Designing an antibody against an EF-hand domain-containing protein

The target is an EF-hand domain-containing protein, or possibly one domain of it. The site is mostly helical, with acidic and hydrophobic side chains lying beside an acidic loop.

Target sequence: MIKGRLKNGFDIILQDEAVDDFEVFEALCDLEGDDADMKQILFIYRRLLGKEQYEALKAYLTEKDGRISLTEMMEILEEILGMSNETKNS

The binder is an antibody Fv, numbered sequentially along each chain.

Starting sequences: VH: DVQLKQSGSSLVQPSQSLSVTCTVSGFFFRTANIHWVRQSPGKGLEWLGVIKALDETDYNAAFISRLSITKDNSKSQVFFKMNSLQARDTAIYYCARLRLSKLPGVAKSYWGQGTSVTVSS VL: DIQVTQTPSSLSASLGGKVTITCKTSQDISNRLAWYQHKPGKGPRLLIHYASILQPGIPSRFSGSGSGRDYSFSISNLEPEDIATYYCLQSRSPYTFGGGTKLEIK

Predicted structure:
């Protein structure tokens, strides 16, 4: 498992099964193409974090900012994906 | 912290080959599209090619006969090779992480520091 | 490959003024067009993608429009920091940059 702290201070845990998931890989490939869809981002988030962490992250942002910014959610996703990439490349 | 770090500047003899390594961090490498672009005094910016997931590539037709882009997912490295360089190939060569999606917050444009290549006359 | 014709190749304009640059493509690219600013010694900077979507942190005096094969880019209220070369990039793979427009402020 991968443990990390986001720049905003939120702690996350990524399970090895989540980062080694073919459906996550497919969704990431689709995001690189012209047919990228917001549903793919939601799927990736829920699959990488699991329901409890995903809901906890949203609650953290709501308490901190009073809202959940789309731009911030996209930046956070890239940060999370960077953590999985660094571990996989070791 | 997204980084694209390129191998250093080089002086190349006419008809020789250029090789540039781009080492990346801060994003998921396996599925990322990594592009190569050069900037020359005569033609400005020119797009050269891209490597995608599963080693899929597209190349600028003007360069396809002498250009090869490959990668090593385990090292997060992309390898750019261009053969048969001539004086007109003198340029700064960049690797770049580009994703020009219409979705809010998804667009990415990160560039390496550039590799200056001079082809001696 | 898709050909891109960018005009004009150079511009000279006054501070506070407005300039417009155009890119025409050899076929429909369905708004897959970006605008880049390039200054000596720096990497290209993305200003606008998907024809009209402004990047975060880019001033609203930069704008883009167009569809199909015809695209425009404008800078209003010109400032000294806008001195640069500007490029369009069509992003249907294989990608193609326009020839560039060198902007000078007189």
């Amino acid at each position: 498992m991968i443990k990390g702290r986001l720049k905003n201070g939120f702690d996350i845990i990524l399970q090895d099964e989540a980062v080694d998931d073919f459906e996550v890989f497919e969704a990431l490939c689709d995001l690189e193409g012209d047919d990228a869809d917001m549903k793919q981002i939601l799927f990736i988030y829920r699959r990488l974090l699991g329901k409890e962490q995903y809901e906890a992250l949203k609650a953290y942002l709501t308490e901190k900012d009073g809202r959940i910014s789309l731009t911030e959610m996209m930046e956070i996703l890239e940060e999370i994906l960077g953590m999985s990439n660094e571990t996989k490349n070791s | 912290d997204v980084q694209l770090k390129q191998s250093g500047s080089s002086l190349v003899q006419p008809s020789q080959s250029l090789s540039v390594t781009c080492t990346v961090s801060g994003f998921f490498f396996r599925t990322a599209n990594i592009h190569w672009v050069r900037q020359s005094p005569g033609k400005g910016l020119e797009w050269l090619g891209v490597i995608k997931a599963l080693d899929e590539t597209d190349y600028n037709a003007a360069f396809i006969s002498r250009l090869s882009i490959t990668k090593d997912n385990s090292k997060s490295q992309v390898f750019f090779k261009m053969n048969s360089l001539q004086a007109r190939d003198t340029a700064i060569y960049y690797c770049a992480r580009l994703r020009l999606s219409k979705l809010p917050g998804v667009a990415k444009s990160y560039w390496g520091q550039g590799t200056s290549v001079t082809v001696s006359s | 490959d898709i050909q891109v014709t960018q005009t004009p190749s150079s511009l000279s304009a006054s501070l506070g003024g407005k300039v417009t640059i155009t890119c025409k493509t050899s076929q429909d690219i369905s708004n897959r067009l970006a605008w880049y600013q390039h200054k000596p010694g720096k990497g290209p900077r993305l200003l606008i993608h998907y024809a009209s979507i402004l990047q975060p942190g880019i001033p609203s005096r930069f704008s883009g429009s167009g569809s199909g094969r015809d695209y425009s880019f404008s800078i209003s209220n010109l400032e000294p920091e806008d001195i640069a070369t500007y490029y369009c990039l069509q992003s249907r793979s294989p990608y193609t940059f326009g020839g560039g427009t060198k902007l000078e402020i007189k």

All structures and binding effects here are model predictions, so experiments might show something different. Each variant is compared with the parent sequence, the best design up to that point.

The first mutation is heavy F27M in CDR-H1, where the phenylalanine's backbone hydrogen bonds to target N85. This variant is thought to leave the antibody better able to bind, and it becomes the parent sequence. The backbone bond persists, and heavy N33 now rests against target E32. Flexible methionine may help the loop settle, though its own contacts offer no explanation.

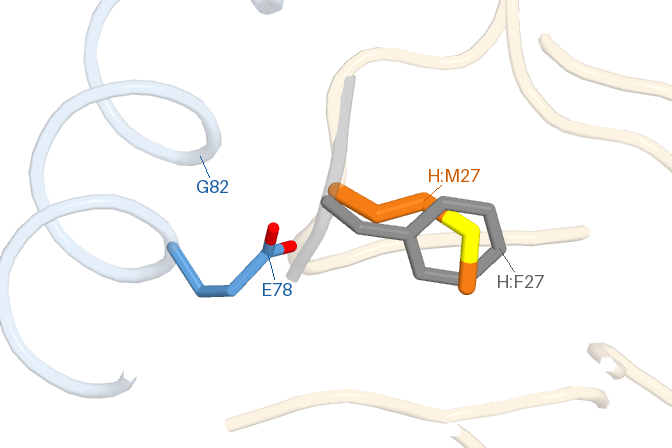
Heavy F27M near target E78 and G82, with the old side chain gray, the new one orange and target residues blue. Throughout, dashed lines are the polar contacts of just the one model drawn; the description keeps to bonds found in a majority of the models.

Next come heavy L54R in CDR-H2 and heavy K108W in CDR-H3, replacing residues that lie against target F25 and E78, respectively. The result is likely on par with the parent sequence, which stays. Arginine still meets F25, but tryptophan finds no lasting partner. The pose shifts, and new contacts from heavy F28 may offset the lost salt bridges of heavy R99.

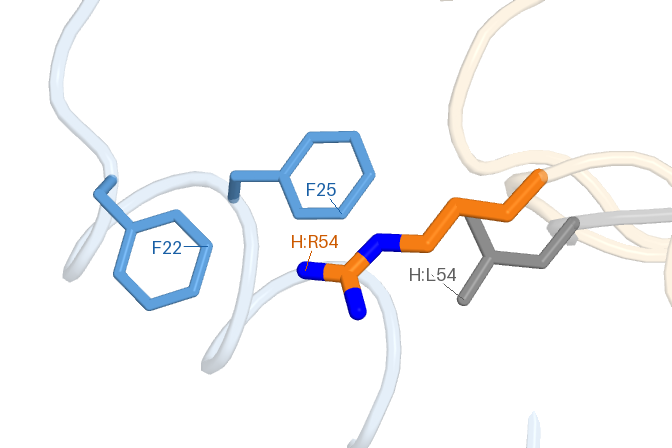
Heavy L54R near target F22 and F25.

Heavy F29Y and R99N alter a residue whose backbone bonds to target N85 and an arginine paired with target E32 and E78. With these, the binder is predicted to grip about the same, and neither is kept. Tyrosine reaches target N85 and N89, while asparagine bonds to the backbone of target L31, perhaps compensating for the salt bridges.

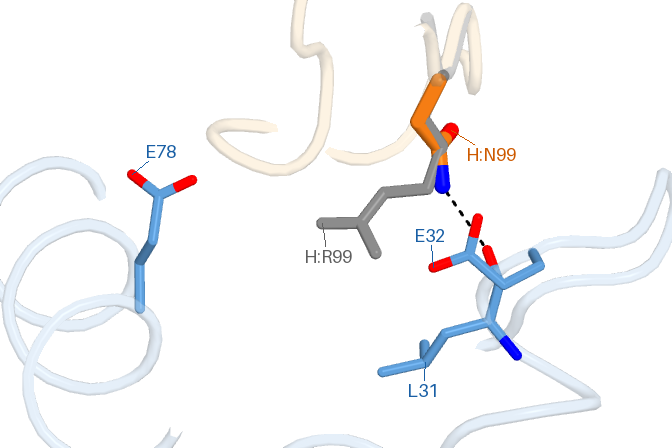
Heavy R99N near target L31, E32 and E78.

Heavy N33S shortens a residue that touches target E32 and bonds to it through its own backbone. Predicted affinity is unaltered, so asparagine stays. Serine preserves the bond, presumably because it needs no particular side chain.

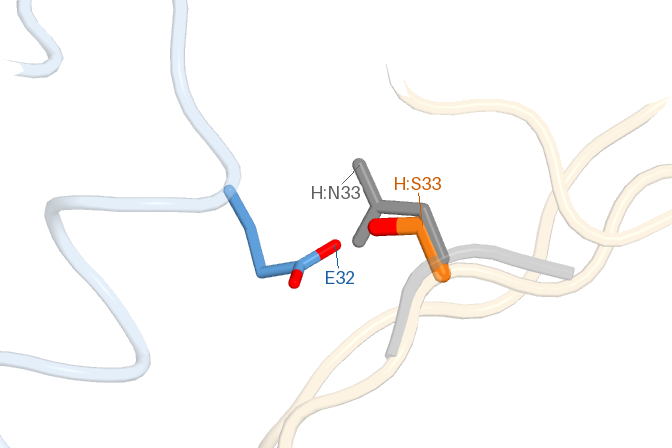
Heavy N33S beside target E32.

Heavy F28Y adds a hydroxyl to a ring touching target L28, L81 and N85, while heavy R99S removes the arginine bridging target E32 and E78. This variant is thought to bind just as well, and the parent sequence stands. Tyrosine holds L28 and L81, and serine loses touch with the target. Heavy V2 and Y110 engage target E78, possibly making up the difference.

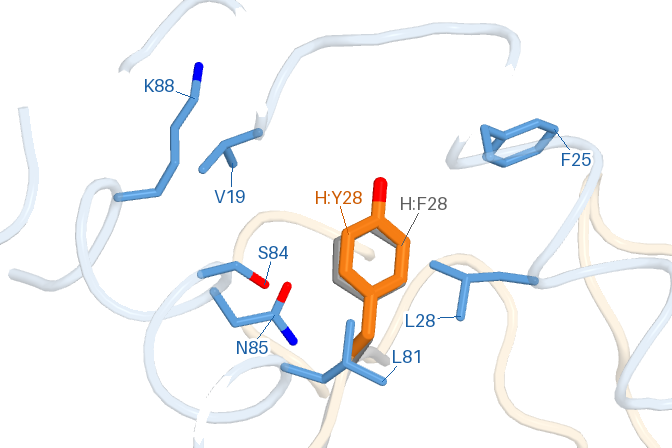
Heavy F28Y among target residues including L28, L81 and N85.

Heavy G105L enlarges a CDR-H3 residue that grazes target M74, and light R32K changes the CDR-L1 partner in a salt bridge with target D34. The pair likely makes a better binder, by prediction, and both are carried forward. Leucine nestles against target L70 and M74, while lysine keeps the bridge. Covering that hydrophobic patch is a plausible reason, although neither mutation is tested alone.

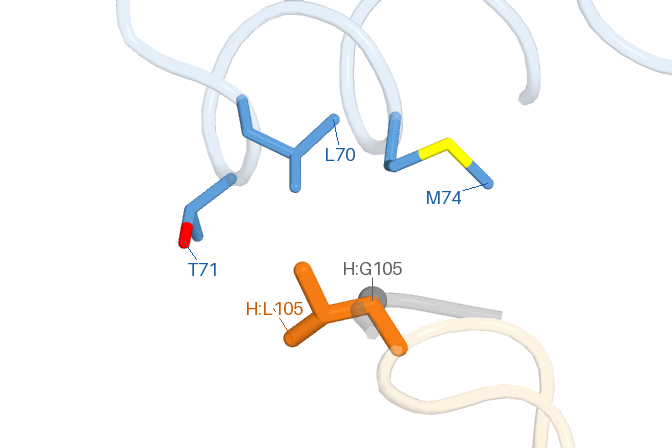
Heavy G105L near target L70, T71 and M74.

Heavy L103P replaces a leucine lying along target A36, D37 and M38. With proline, the binder is predicted to grip worse, so leucine remains. Proline makes no stable contact, heavy L105 leaves target L70, and heavy R99 loses its salt bridge to target E32. Lost packing and a more constrained CDR-H3 backbone could both contribute.

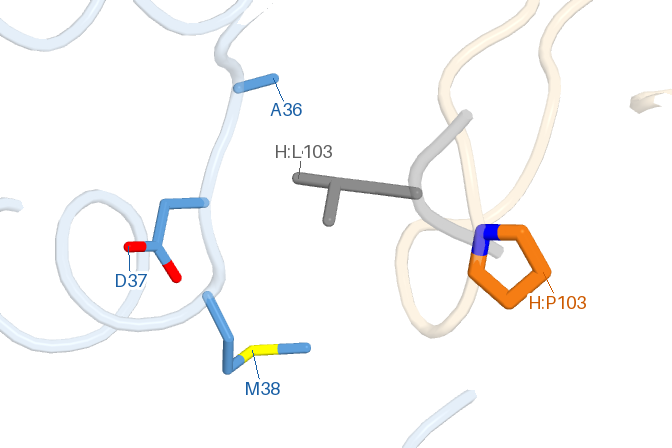
Heavy L103P near target A36, D37 and M38.

Heavy F28G removes the ring against target L28 and L81, and heavy N33R lengthens the residue against target E32. Predicted affinity improves, and both join the parent sequence. The glycine backbone bonds to target E78, the arginine to the backbone of target E32, and heavy R30 to the backbone of target V19. Glycine may let CDR-H1 fit more closely, but this variant cannot separate the two mutations.

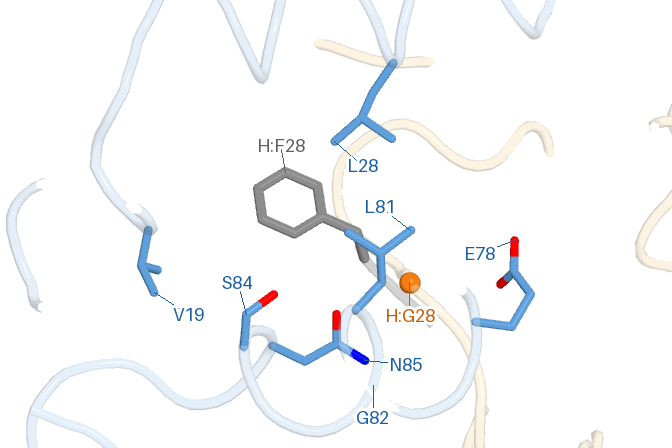
Heavy F28G among target residues including V19, L28, E78 and L81.

Heavy M27Q changes a residue whose backbone bonds to target N85, and heavy A53R enlarges one that skims target F25 and C29. This variant is thought to be far less able to bind and is dropped. No reliable bound arrangement emerges, so contacts cannot explain it. Crowding by arginine or the polarity of glutamine are only guesses.

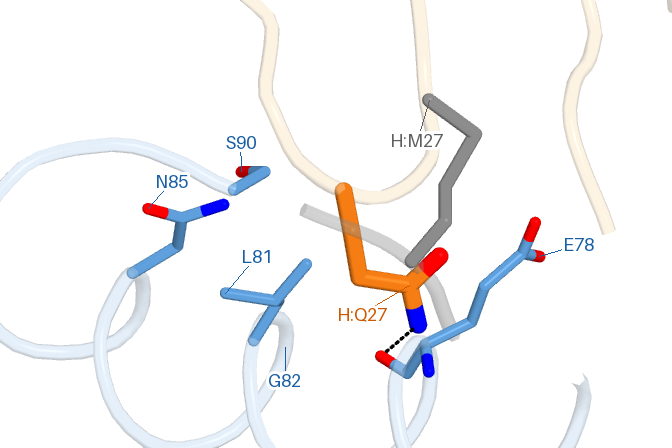
Heavy M27Q near target E78, L81, G82, N85 and S90.

Heavy S101G and V106S affect glancing contacts, the serine's with target A36 and the valine's with target L31, M38 and M74. The prediction is a poorer binder than the parent sequence, which is retained. Glycine has no regular partner, and the new serine only brushes M74. Heavy G28 and R30 lose their hydrogen bonds, suggesting that CDR-H3 influences how CDR-H1 sits.

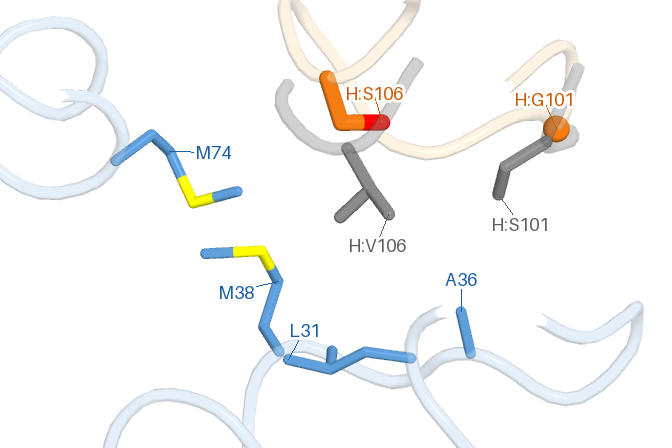
Heavy V106S and S101G near target L31, A36, M38 and M74.

Heavy G26Y and G28N replace two glycines, the first just reaching target E78 and E79, the second bonded through its backbone to E78. With them, the modelled grip is far worse, and both are discarded. The pose moves, the new residues touch only faintly, and heavy R30 and R33 lose their hydrogen bonds. The loop may need glycine's small size or flexibility at one or both positions.

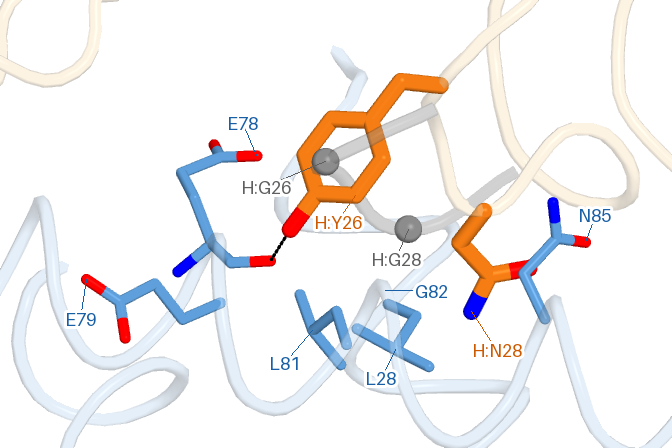
Heavy G28N and G26Y among target residues including L28, E78, G82 and N85.

Heavy F29D puts a charge in place of the phenylalanine whose backbone bonds to target N85. Predicted affinity is severely compromised, so phenylalanine stays. Aspartate holds no contact, the antibody shifts, and heavy M27 and G28 lose their backbone bonds, as heavy D1 does its salt bridge to target K7. Since tyrosine was tolerated in an earlier pair, a ring may support the loop, while an acid may suit this acidic site poorly.

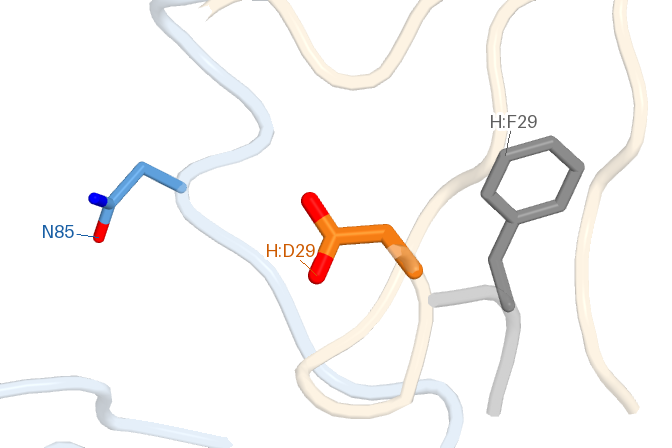
Heavy F29D beside target N85.

Heavy G28S alters the glycine bonded to target E78, and heavy A32V enlarges a residue at the fringe of target E32. This variant is thought to leave the antibody less able to bind and is set aside. In a shifted pose, serine bonds to the backbone of target L81, but heavy M27 and F29 release target N85. Either added bulk could be displacing the loop.

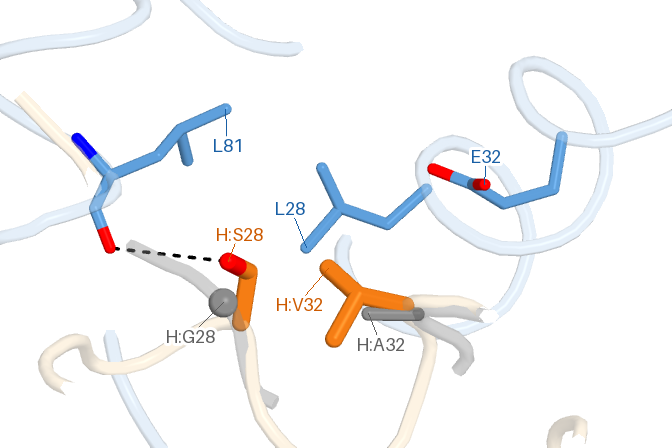
Heavy G28S and A32V near target L28, E32 and L81, with the old binder laid onto the new pose.

Heavy G26V and R33L replace the glycine skirting target E78 and E79 and the arginine bonded to the backbone of target E32. A far poorer binder is expected, and the parent sequence holds. Leucine still touches E32 and the valine backbone bonds to target N85, but heavy M27, G28 and F29 lose their backbone bonds. That pattern hints at disruption by valine, without isolating it.

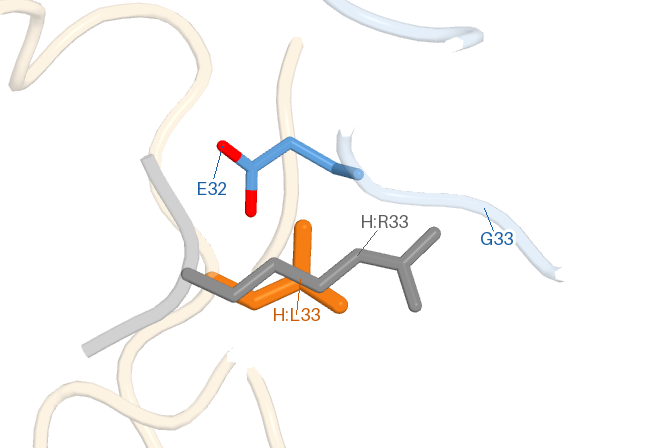
Heavy R33L near target E32 and G33.

Heavy M27F and G28Y put rings on residues whose backbones bond to target N85 and E78, respectively. With both, the binder is predicted to grip worse, and neither is adopted. The N85 bond survives and tyrosine lies against target L28, L81 and S84, but the E78 bond disappears, along with that from heavy R30 to target V19. Extra packing apparently fails to repay these losses, and undoing the earlier methionine mutation may cost something too.

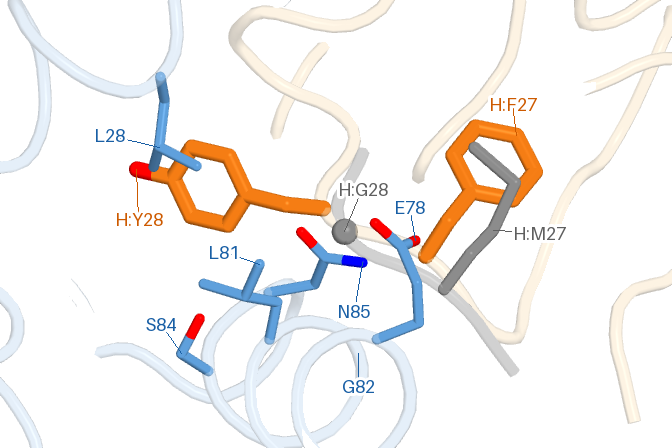
Heavy G28Y and M27F among target residues including L28, E78, L81 and N85.

Heavy L105I reshapes the side chain resting on target L70. Computed affinity is essentially unaltered, and leucine is kept. Isoleucine touches target L70 and M74, so either hydrophobic shape seems to serve.

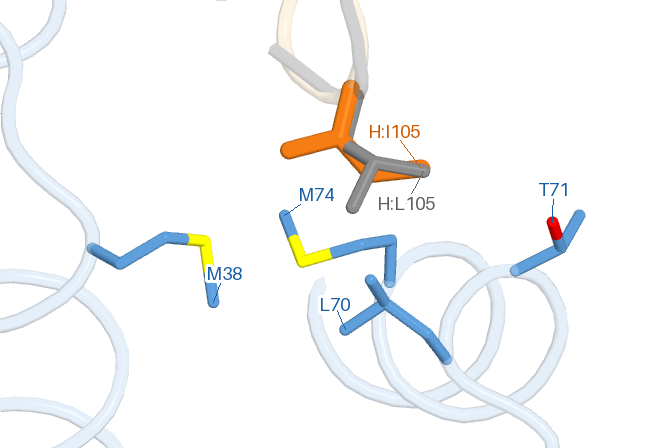
Heavy L105I near target M38, L70, T71 and M74.

Heavy A53S adds a hydroxyl where alanine lightly meets target F25 and C29. The variant is thought to be just as able to bind, and alanine stays. Serine remains marginal, probably small enough to fit, and heavy R30 loses its bond to target V19 at no evident cost.

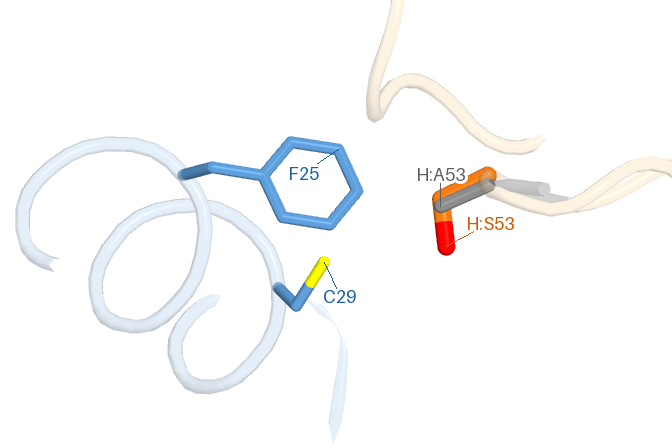
Heavy A53S near target F25 and C29.

Heavy R33D reverses the charge of a residue that leans on target E32 and bonds to its backbone. It is predicted to be on par with the parent sequence, which stays. Aspartate still touches E32, despite losing the bond and bringing like charges together. The contacts do not explain this tolerance, but it suggests arginine is not essential here.

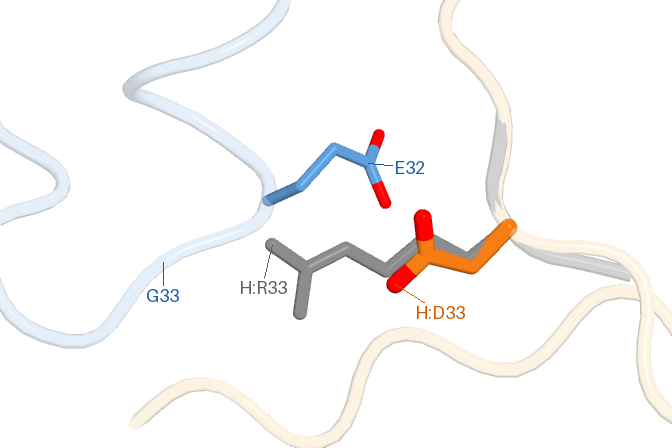
Heavy R33D near target E32 and G33.

The best design overall carries heavy F27M, F28G, N33R and G105L with light R32K, and is predicted to bind far better than the starting antibody.

Final sequences: VH: DVQLKQSGSSLVQPSQSLSVTCTVSGMGFRTARIHWVRQSPGKGLEWLGVIKALDETDYNAAFISRLSITKDNSKSQVFFKMNSLQARDTAIYYCARLRLSKLPLVAKSYWGQGTSVTVSS VL: DIQVTQTPSSLSASLGGKVTITCKTSQDISNKLAWYQHKPGKGPRLLIHYASILQPGIPSRFSGSGSGRDYSFSISNLEPEDIATYYCLQSRSPYTFGGGTKLEIK

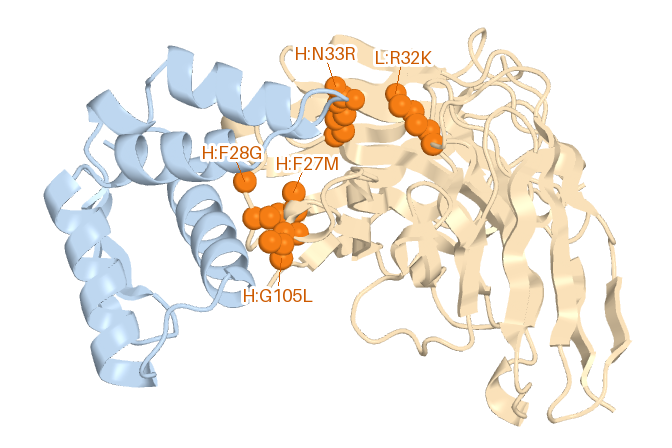
The final complex, with the target pale blue, the binder pale orange and side chains that differ from the start as orange spheres.

Against this target, the predictions favor a CDR-H1 that binds largely through its backbone, with heavy M27 and F29 reaching target N85 and heavy G28 reaching target E78. They prefer methionine to phenylalanine at heavy 27 and a ring at heavy 29. They also favor glycines at heavy 26 and 28, though that evidence comes entirely from paired mutations.

Around that loop, the favored design sets heavy T31 and L54 against target F25, heavy L103 along target A36 to M38, and leucine or isoleucine at heavy 105 against target L70. Basic side chains at heavy 97, 99 and 108 and light 32 meet target E32, E78 and D34, while heavy D1 pairs with target K7. Not every charge appears necessary: heavy 33 accepts either sign, and heavy 99 and 108 tolerate replacement in paired variants. The predictions argue against aspartate at heavy 29, proline at heavy 103 and, less certainly, bulk at heavy 26, 28 or 53 or trimming heavy 101 and 106 together.